User: The target is bacterial ribosome-binding factor A: MSDNIKLLRTQSILKEIIPEALSQLNDPLLRGLCVVDVECKRGKYDAFIYLDKMGLSELEQAEILNKLKKVNGYLQSYCREAEGWFRAPKFHFKFDDTLERQNQMDALFDKISKELKKDD

The starting binder is a nanobody: QVQLQESGGGLVQAGGSLRLSCAASGSIEYVLSYGWYRQAPGKEREFVATINPVGKTNYADSVKGRFTISRDNAKNTVYLQMNSLKPEDTAVYYCAVELYDPDDGGSSKTYWGQGTQVTVSS

Co-folded model of the target and the binder:
Amino acid sequence: MSDNIKLLRTQSILKEIIPEALSQLNDPLLRGLCVVDVECKRGKYDAFIYLDKMGLSELEQAEILNKLKKVNGYLQSYCREAEGWFRAPKFHFKFDDTLERQNQMDALFDKISKELKKDD
Amino acid sequence: QVQLQESGGGLVQAGGSLRLSCAASGSIEYVLSYGWYRQAPGKEREFVATINPVGKTNYADSVKGRFTISRDNAKNTVYLQMNSLKPEDTAVYYCAVELYDPDDGGSSKTYWGQGTQVTVSS
């Protein structure tokens, strides 16, 4: 299996396992988080987990990121047990408005596509 | 704090079965594992079985195929089904929970129940 395919597979697995691990917690700020994307760095040593803002205030976002930093070891343990990995990556959480930017880009592409059909 | 309460111990004939229960209460967060351990008179406490949050189980070789650990997440309760019991299984059985401590650099802390006596007669 090529290294790119292994990274894509790892990212796909983490997009499912990280929300699953968080959903088992009692903390309401963590339990309901939505993972929108995962990006692995340095192979599988680091994983960047991008979270949807979901209308959270900047204070709430900062509080959540601090809590997530403290539970990195718990999340690593969960992932190792769920997938049988010898090593889980270090998780780096960010709140991202990529979903909002992607929606803006999709709307732009729709507009461009409609303009191209009319001209053609 | 965390408190663990075992139940289901007792006296049983060899070849019989018992089901132990352990109810966890208090600040149960970041569970790394639930486990059962046992201690016979004059011996060290020994591992019996564990179950983690994903449902993965591990057993001591001496109990594989005879004992089954399970959990009910909604009740914060863990069970040990003990079948084909032998006199060698006679011990005080302890429930334990290992919790991840987010405030101490990823360390863990283990909480223990008071134990329940299991006696298997010949």

Where do they meet?

Advisor: Every structure and outcome here is computed by comparing modelled interfaces, and none is measured. Numbering runs sequentially along each chain, without an antibody scheme. The nanobody's CDR1 meets the target's Leu25–Asp27 loop, while CDR3 and CDR2 lie along a helical stretch from Lys70 to Ala82.

User: The first step is Glu29→Thr. The binder's glutamate packs against target Asn26 and hydrogen-bonds to it, backbone included. Which way does affinity move?

Advisor: Downward, in the prediction. Threonine only grazes target Leu25, Asn26 and Asp27, probably because it is poorly shaped to keep those bonds. Elsewhere, binder Asn73 gains a hydrogen bond to target Gln24, and binder Asn52 stops packing on target Glu81.

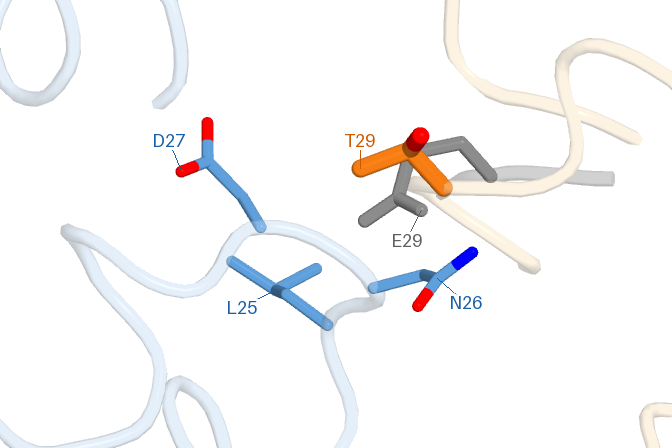
Glu29→Thr beside target Leu25, Asn26 and Asp27, with the old side chain gray, the new one orange and the target blue. Throughout, dashed lines are the polar contacts of just the one model drawn; some don't hold up in repeat predictions, and the text doesn't count them.

User: Binder Tyr100 lies against target Lys70, Val71, Gly73 and Tyr74, hydrogen-bonding to the backbone of Lys70 and Gly73. Binder Pro102 rests on Lys70. Does Tyr100→Lys/Pro102→Ile reduce affinity?

Advisor: Yes, predicted affinity falls sharply, and no reliable binding pose emerges. Losing the ring, adding positive charge near Lys70 or loosening the loop could each contribute.

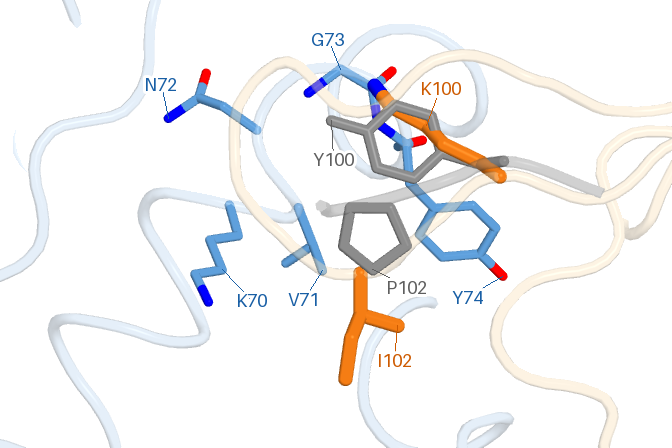
Tyr100→Lys/Pro102→Ile with target Lys70 through Tyr74.

User: Does Glu29→Asp, shortening the binder side chain that bonds to target Asn26, damage the interface?

Advisor: No, it is predicted to benefit binding, and Asp29 enters the working design. It keeps the hydrogen bond to Asn26's backbone and packs on both Asn26 and Leu25. The shorter acid may sit more snugly against this target loop.

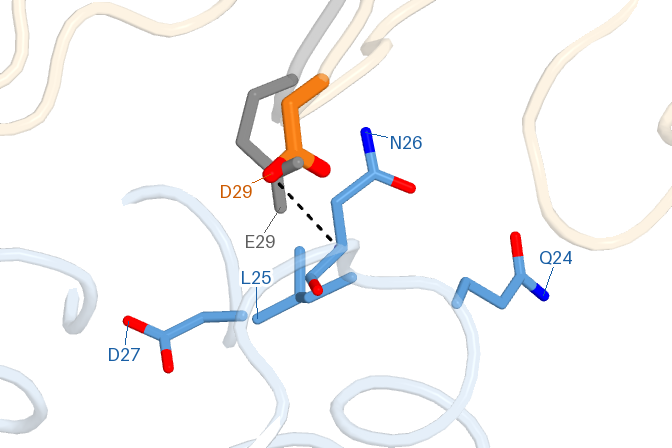
Glu29→Asp beside target Gln24 through Asp27.

User: Gly105, in the binder's CDR3, has no lasting contact with the target. Where does Gly105→Ser land relative to the working design?

Advisor: About on par in the prediction, so glycine stays. Serine makes no lasting contact either, which probably explains the indifference.

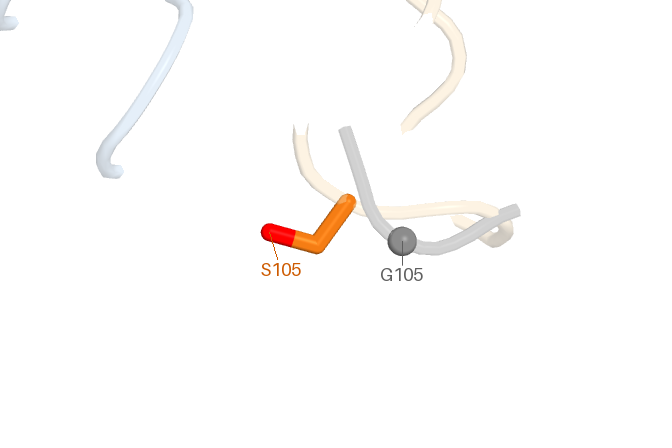
Gly105→Ser, with no target residue near enough to show.

User: Tyr100→Met replaces the binder ring lying on target Val71, Gly73 and Tyr74. Does this variant bind less or more avidly?

Advisor: Far less avidly, by prediction, and its placement becomes uncertain. Methionine is hydrophobic, but it lacks the flat ring and hydroxyl that likely fit tyrosine to this helix.

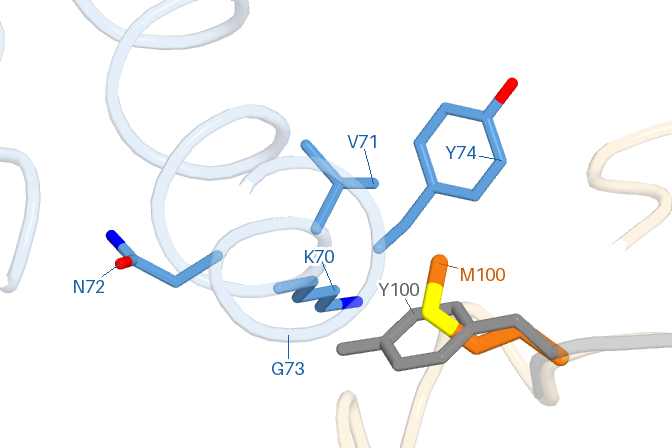
Tyr100→Met with target Lys70 through Tyr74.

User: Binder Asp29 holds target Leu25 and Asn26, and binder Pro102 touches target Lys70. What does Asp29→Gly/Pro102→Ala do to the strength of the complex?

Advisor: It greatly weakens the modelled complex, leaving no dependable pose. Both replacements remove contact surface and may make their loops floppier, so neither can be blamed alone.

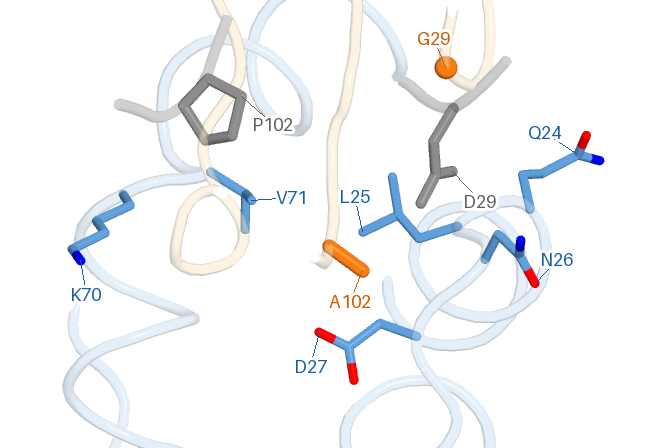
Asp29→Gly/Pro102→Ala with target Leu25, Asn26 and Lys70.

User: Binder Val54 sits against target Tyr78, Glu81 and Ala82, and binder Tyr100 against target Val71, Gly73 and Tyr74. Which direction does affinity take with Val54→Ile/Tyr100→Gln?

Advisor: Steeply downward, as computed, with no settled pose. Losing tyrosine could suffice, given the methionine result, so this says little about isoleucine.

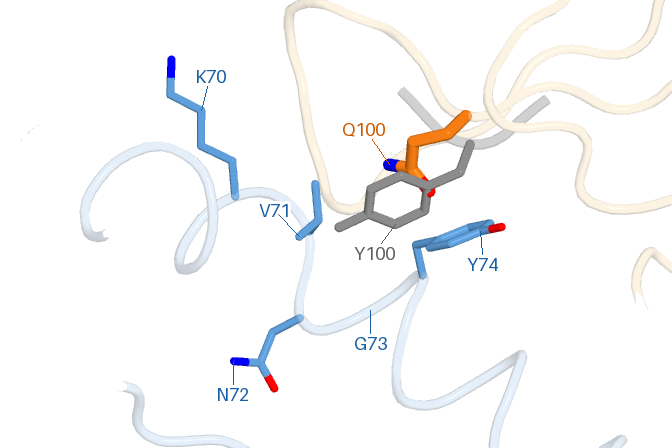
Tyr100→Gln with target Lys70 through Tyr74.

User: Binder Lys56 hydrogen-bonds to the backbone of target Glu81, as Tyr100 does to that of target Lys70 and Gly73. Does Lys56→Glu/Tyr100→Phe lower affinity?

Advisor: Yes, the predicted loss is large, and the binder finds no convincing position. Phenylalanine keeps the ring but drops the hydroxyl, which may matter. However, the new glutamate could also repel Glu81, and the two effects cannot be separated.

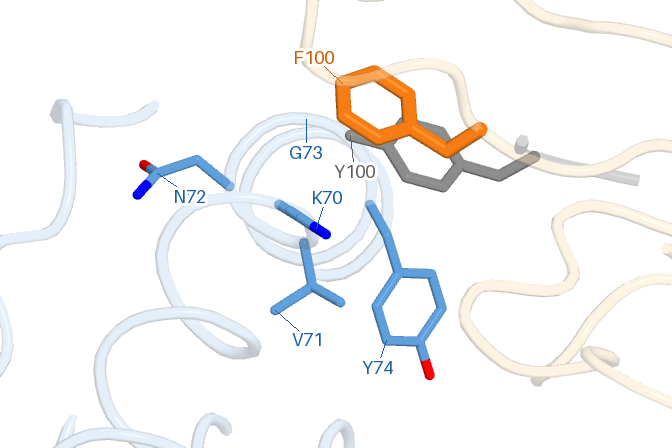
Tyr100→Phe with target Lys70 through Tyr74.

User: Pro53, in the binder's CDR2, touches only target Tyr78. Can you tell me whether Pro53→Phe harms the interface?

Advisor: It likely helps binding, according to the prediction, and Phe53 joins Asp29 in the working design. The ring lies against target Tyr74, Ser77, Tyr78 and Glu81, while the residue's backbone hydrogen-bonds to target Gln24. A larger hydrophobic side chain seems to cover helix surface that proline leaves open.

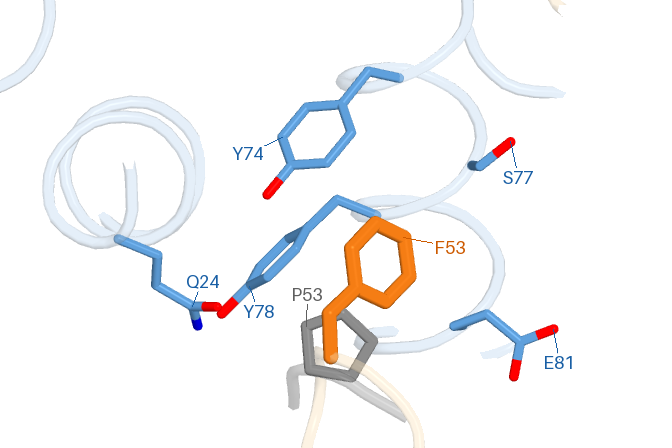
Pro53→Phe among target Gln24, Tyr74, Ser77, Tyr78 and Glu81.

User: Binder Tyr100 now bonds to the backbone of target Lys70 and still covers Val71, Gly73 and Tyr74. Where does Tyr100→Leu land?

Advisor: Far below the working design in predicted binding, without a trustworthy pose. As with methionine, hydrophobic bulk alone appears insufficient.

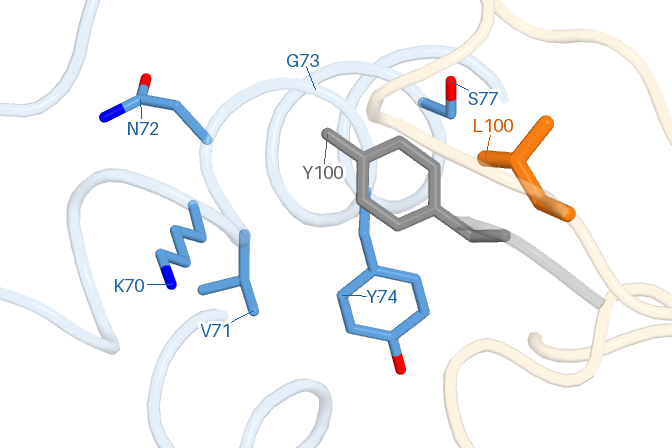
Tyr100→Leu with target Lys70 through Tyr74 and Ser77.

User: Binder Asp29 now bonds to the backbone of target Asn26 and Asp27, while Tyr100 keeps its helix contacts. Is Asp29→Glu/Tyr100→Asp a less or more avid binder?

Advisor: It is expected to be much less avid, and its pose is unresolved. Glutamate undoes an earlier gain, but the starting design accommodates it, so trading tyrosine for a small acid is probably the greater cost.

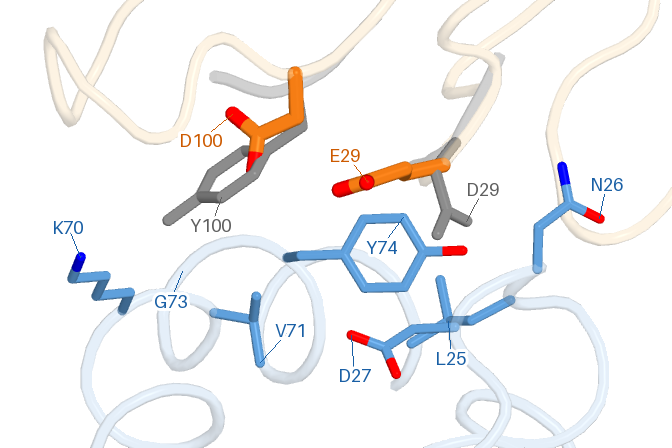
Asp29→Glu/Tyr100→Asp with target Leu25 through Asp27, Lys70 and Tyr74.

User: Binder Phe53 and Val54 together cover target Tyr74, Ser77, Tyr78, Glu81 and Ala82. How does Phe53→Ile/Val54→Lys affect the strength of the complex?

Advisor: It is predicted to weaken it severely, with no clear docking arrangement. Branched isoleucine may fit poorly, or lysine may disrupt valine's close packing despite the nearby Glu81. Neither is tested alone.

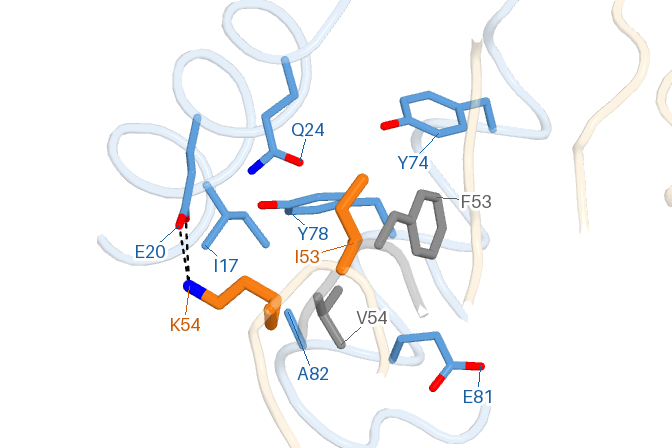
Phe53→Ile/Val54→Lys with target Tyr74, Tyr78, Glu81 and Ala82.

User: Binder Tyr30 nestles against target Leu25, Val71 and Tyr74. Which way does affinity go with Tyr30→Asp?

Advisor: Far downward in the prediction, and no credible pose remains. The ring spans a hydrophobic patch between the target's loop and helix, where a short, charged side chain would likely be costly to bury.

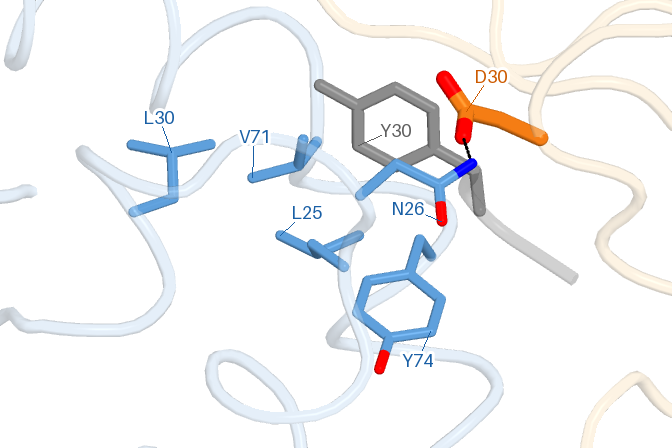
Tyr30→Asp with target Leu25, Val71 and Tyr74.

User: Binder Asp29 engages the target's Leu25–Asp27 loop, and binder Asn52 hydrogen-bonds to target Glu81. Does Asp29→Gly/Asn52→Arg reduce affinity?

Advisor: Yes, the computed drop is large. Arginine forms a salt bridge with Glu81, but glycine merely brushes Asn26. The lost loop contacts may outweigh the new charge pair, though arginine could carry a cost of its own.

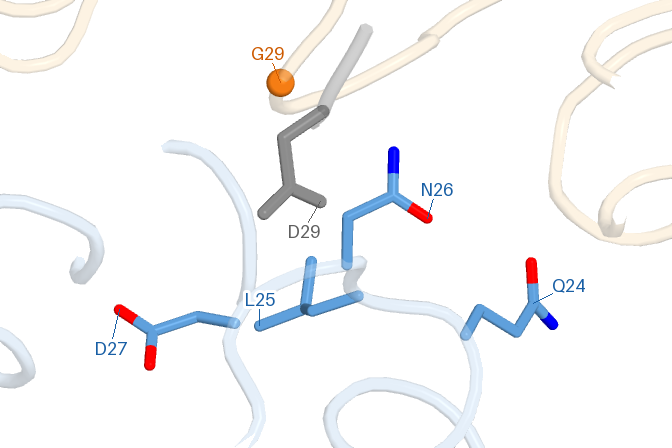
Asp29→Gly beside target Gln24 through Asp27.

User: Would Tyr100→Thr, at the binder position contacting target Lys70, Val71, Gly73 and Tyr74, damage the interface?

Advisor: Yes, predicted binding suffers badly, and the pose is again uncertain. Threonine has a hydroxyl, but presumably lacks the reach and broad surface of tyrosine.

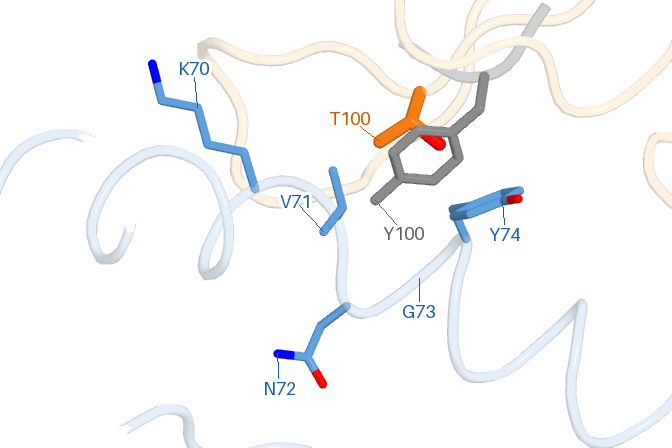
Tyr100→Thr with target Lys70 through Tyr74.

User: Binder Asp29 grips the target's Leu25–Asp27 loop, and binder Phe53 touches target Gln24, Tyr74, Ser77, Tyr78 and Glu81. Where does Asp29→Leu/Phe53→Met land?

Advisor: Above the working design in predicted binding, so both are carried forward. Leu29 packs on target Asn26 and Asp27, with a backbone-to-backbone hydrogen bond to Asn26. Met53 touches just Ser77 and Tyr78. Binder Tyr30 gains packing and a hydrogen bond with Asp27, and the binder's framework Asn76 bonds to Asn26. Removing an acid beside Asp27 may let CDR1 settle better, but neither replacement can take sole credit.

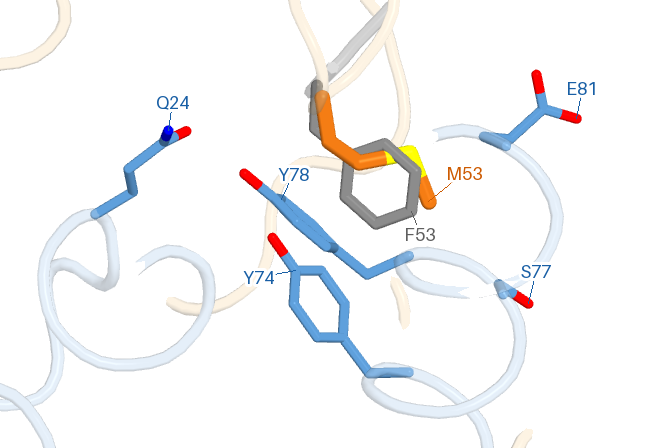
Phe53→Met among target Gln24, Tyr74, Ser77, Tyr78 and Glu81.

User: Met53→Pro restores the binder's original residue where methionine meets target Ser77 and Tyr78. Does it bind less or more avidly?

Advisor: Less avidly, the prediction says, so methionine stays. Proline touches only Tyr78, again suggesting that longer reach across the helix helps.

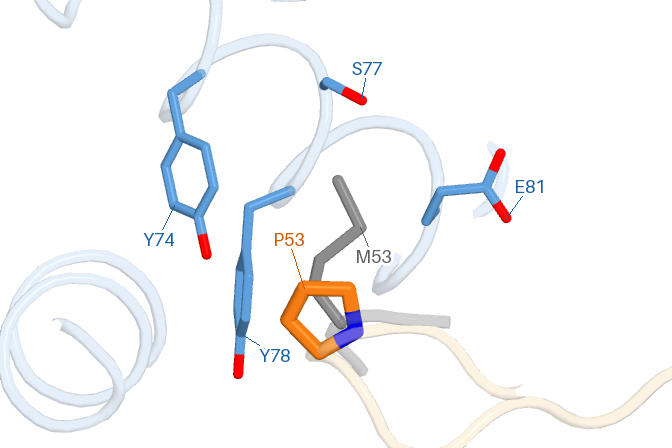
Met53→Pro with target Tyr74, Ser77, Tyr78 and Glu81.

User: Which design comes out best overall?

Advisor: The one carrying Glu29→Leu/Pro53→Met relative to the start. Its predicted binding is far better, and its interface is modelled with confidence.

Its sequence is: QVQLQESGGGLVQAGGSLRLSCAASGSILYVLSYGWYRQAPGKEREFVATINMVGKTNYADSVKGRFTISRDNAKNTVYLQMNSLKPEDTAVYYCAVELYDPDDGGSSKTYWGQGTQVTVSS

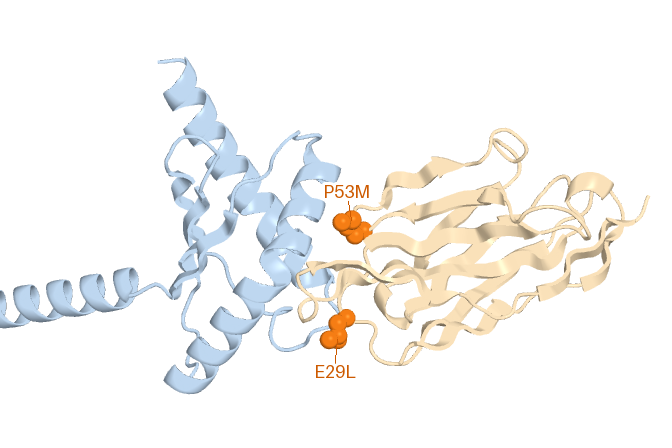
The final complex, with the target pale blue, the binder pale orange and the side chains that differ from the start as orange spheres.

User: What does this target want from a binder?

Advisor: The predictions favor two tyrosines: binder Tyr100 on the target's Lys70–Tyr74 stretch, bonding to its backbone, and binder Tyr30 across target Leu25, Val71 and Tyr74. At binder position 53 they prefer a long or aromatic hydrophobic side chain, methionine or phenylalanine, over proline against target Ser77 and Tyr78. Position 29 does well with a side chain that packs on the Asn26 loop. Aspartate beats glutamate there, and leucine paired with Met53 does best.

Around these, the best design keeps Val54 on target Tyr78 and Ala82, Asn52 and Lys56 bonded to target Glu81, and Pro102 and the salt-bridging Asp103 at target Lys70, though no step tests any of them alone.

The predictions argue against replacing Tyr100, putting aspartate at position 30 or using threonine at position 29. Glycine at 29 is also suspect, although it appears only in paired replacements.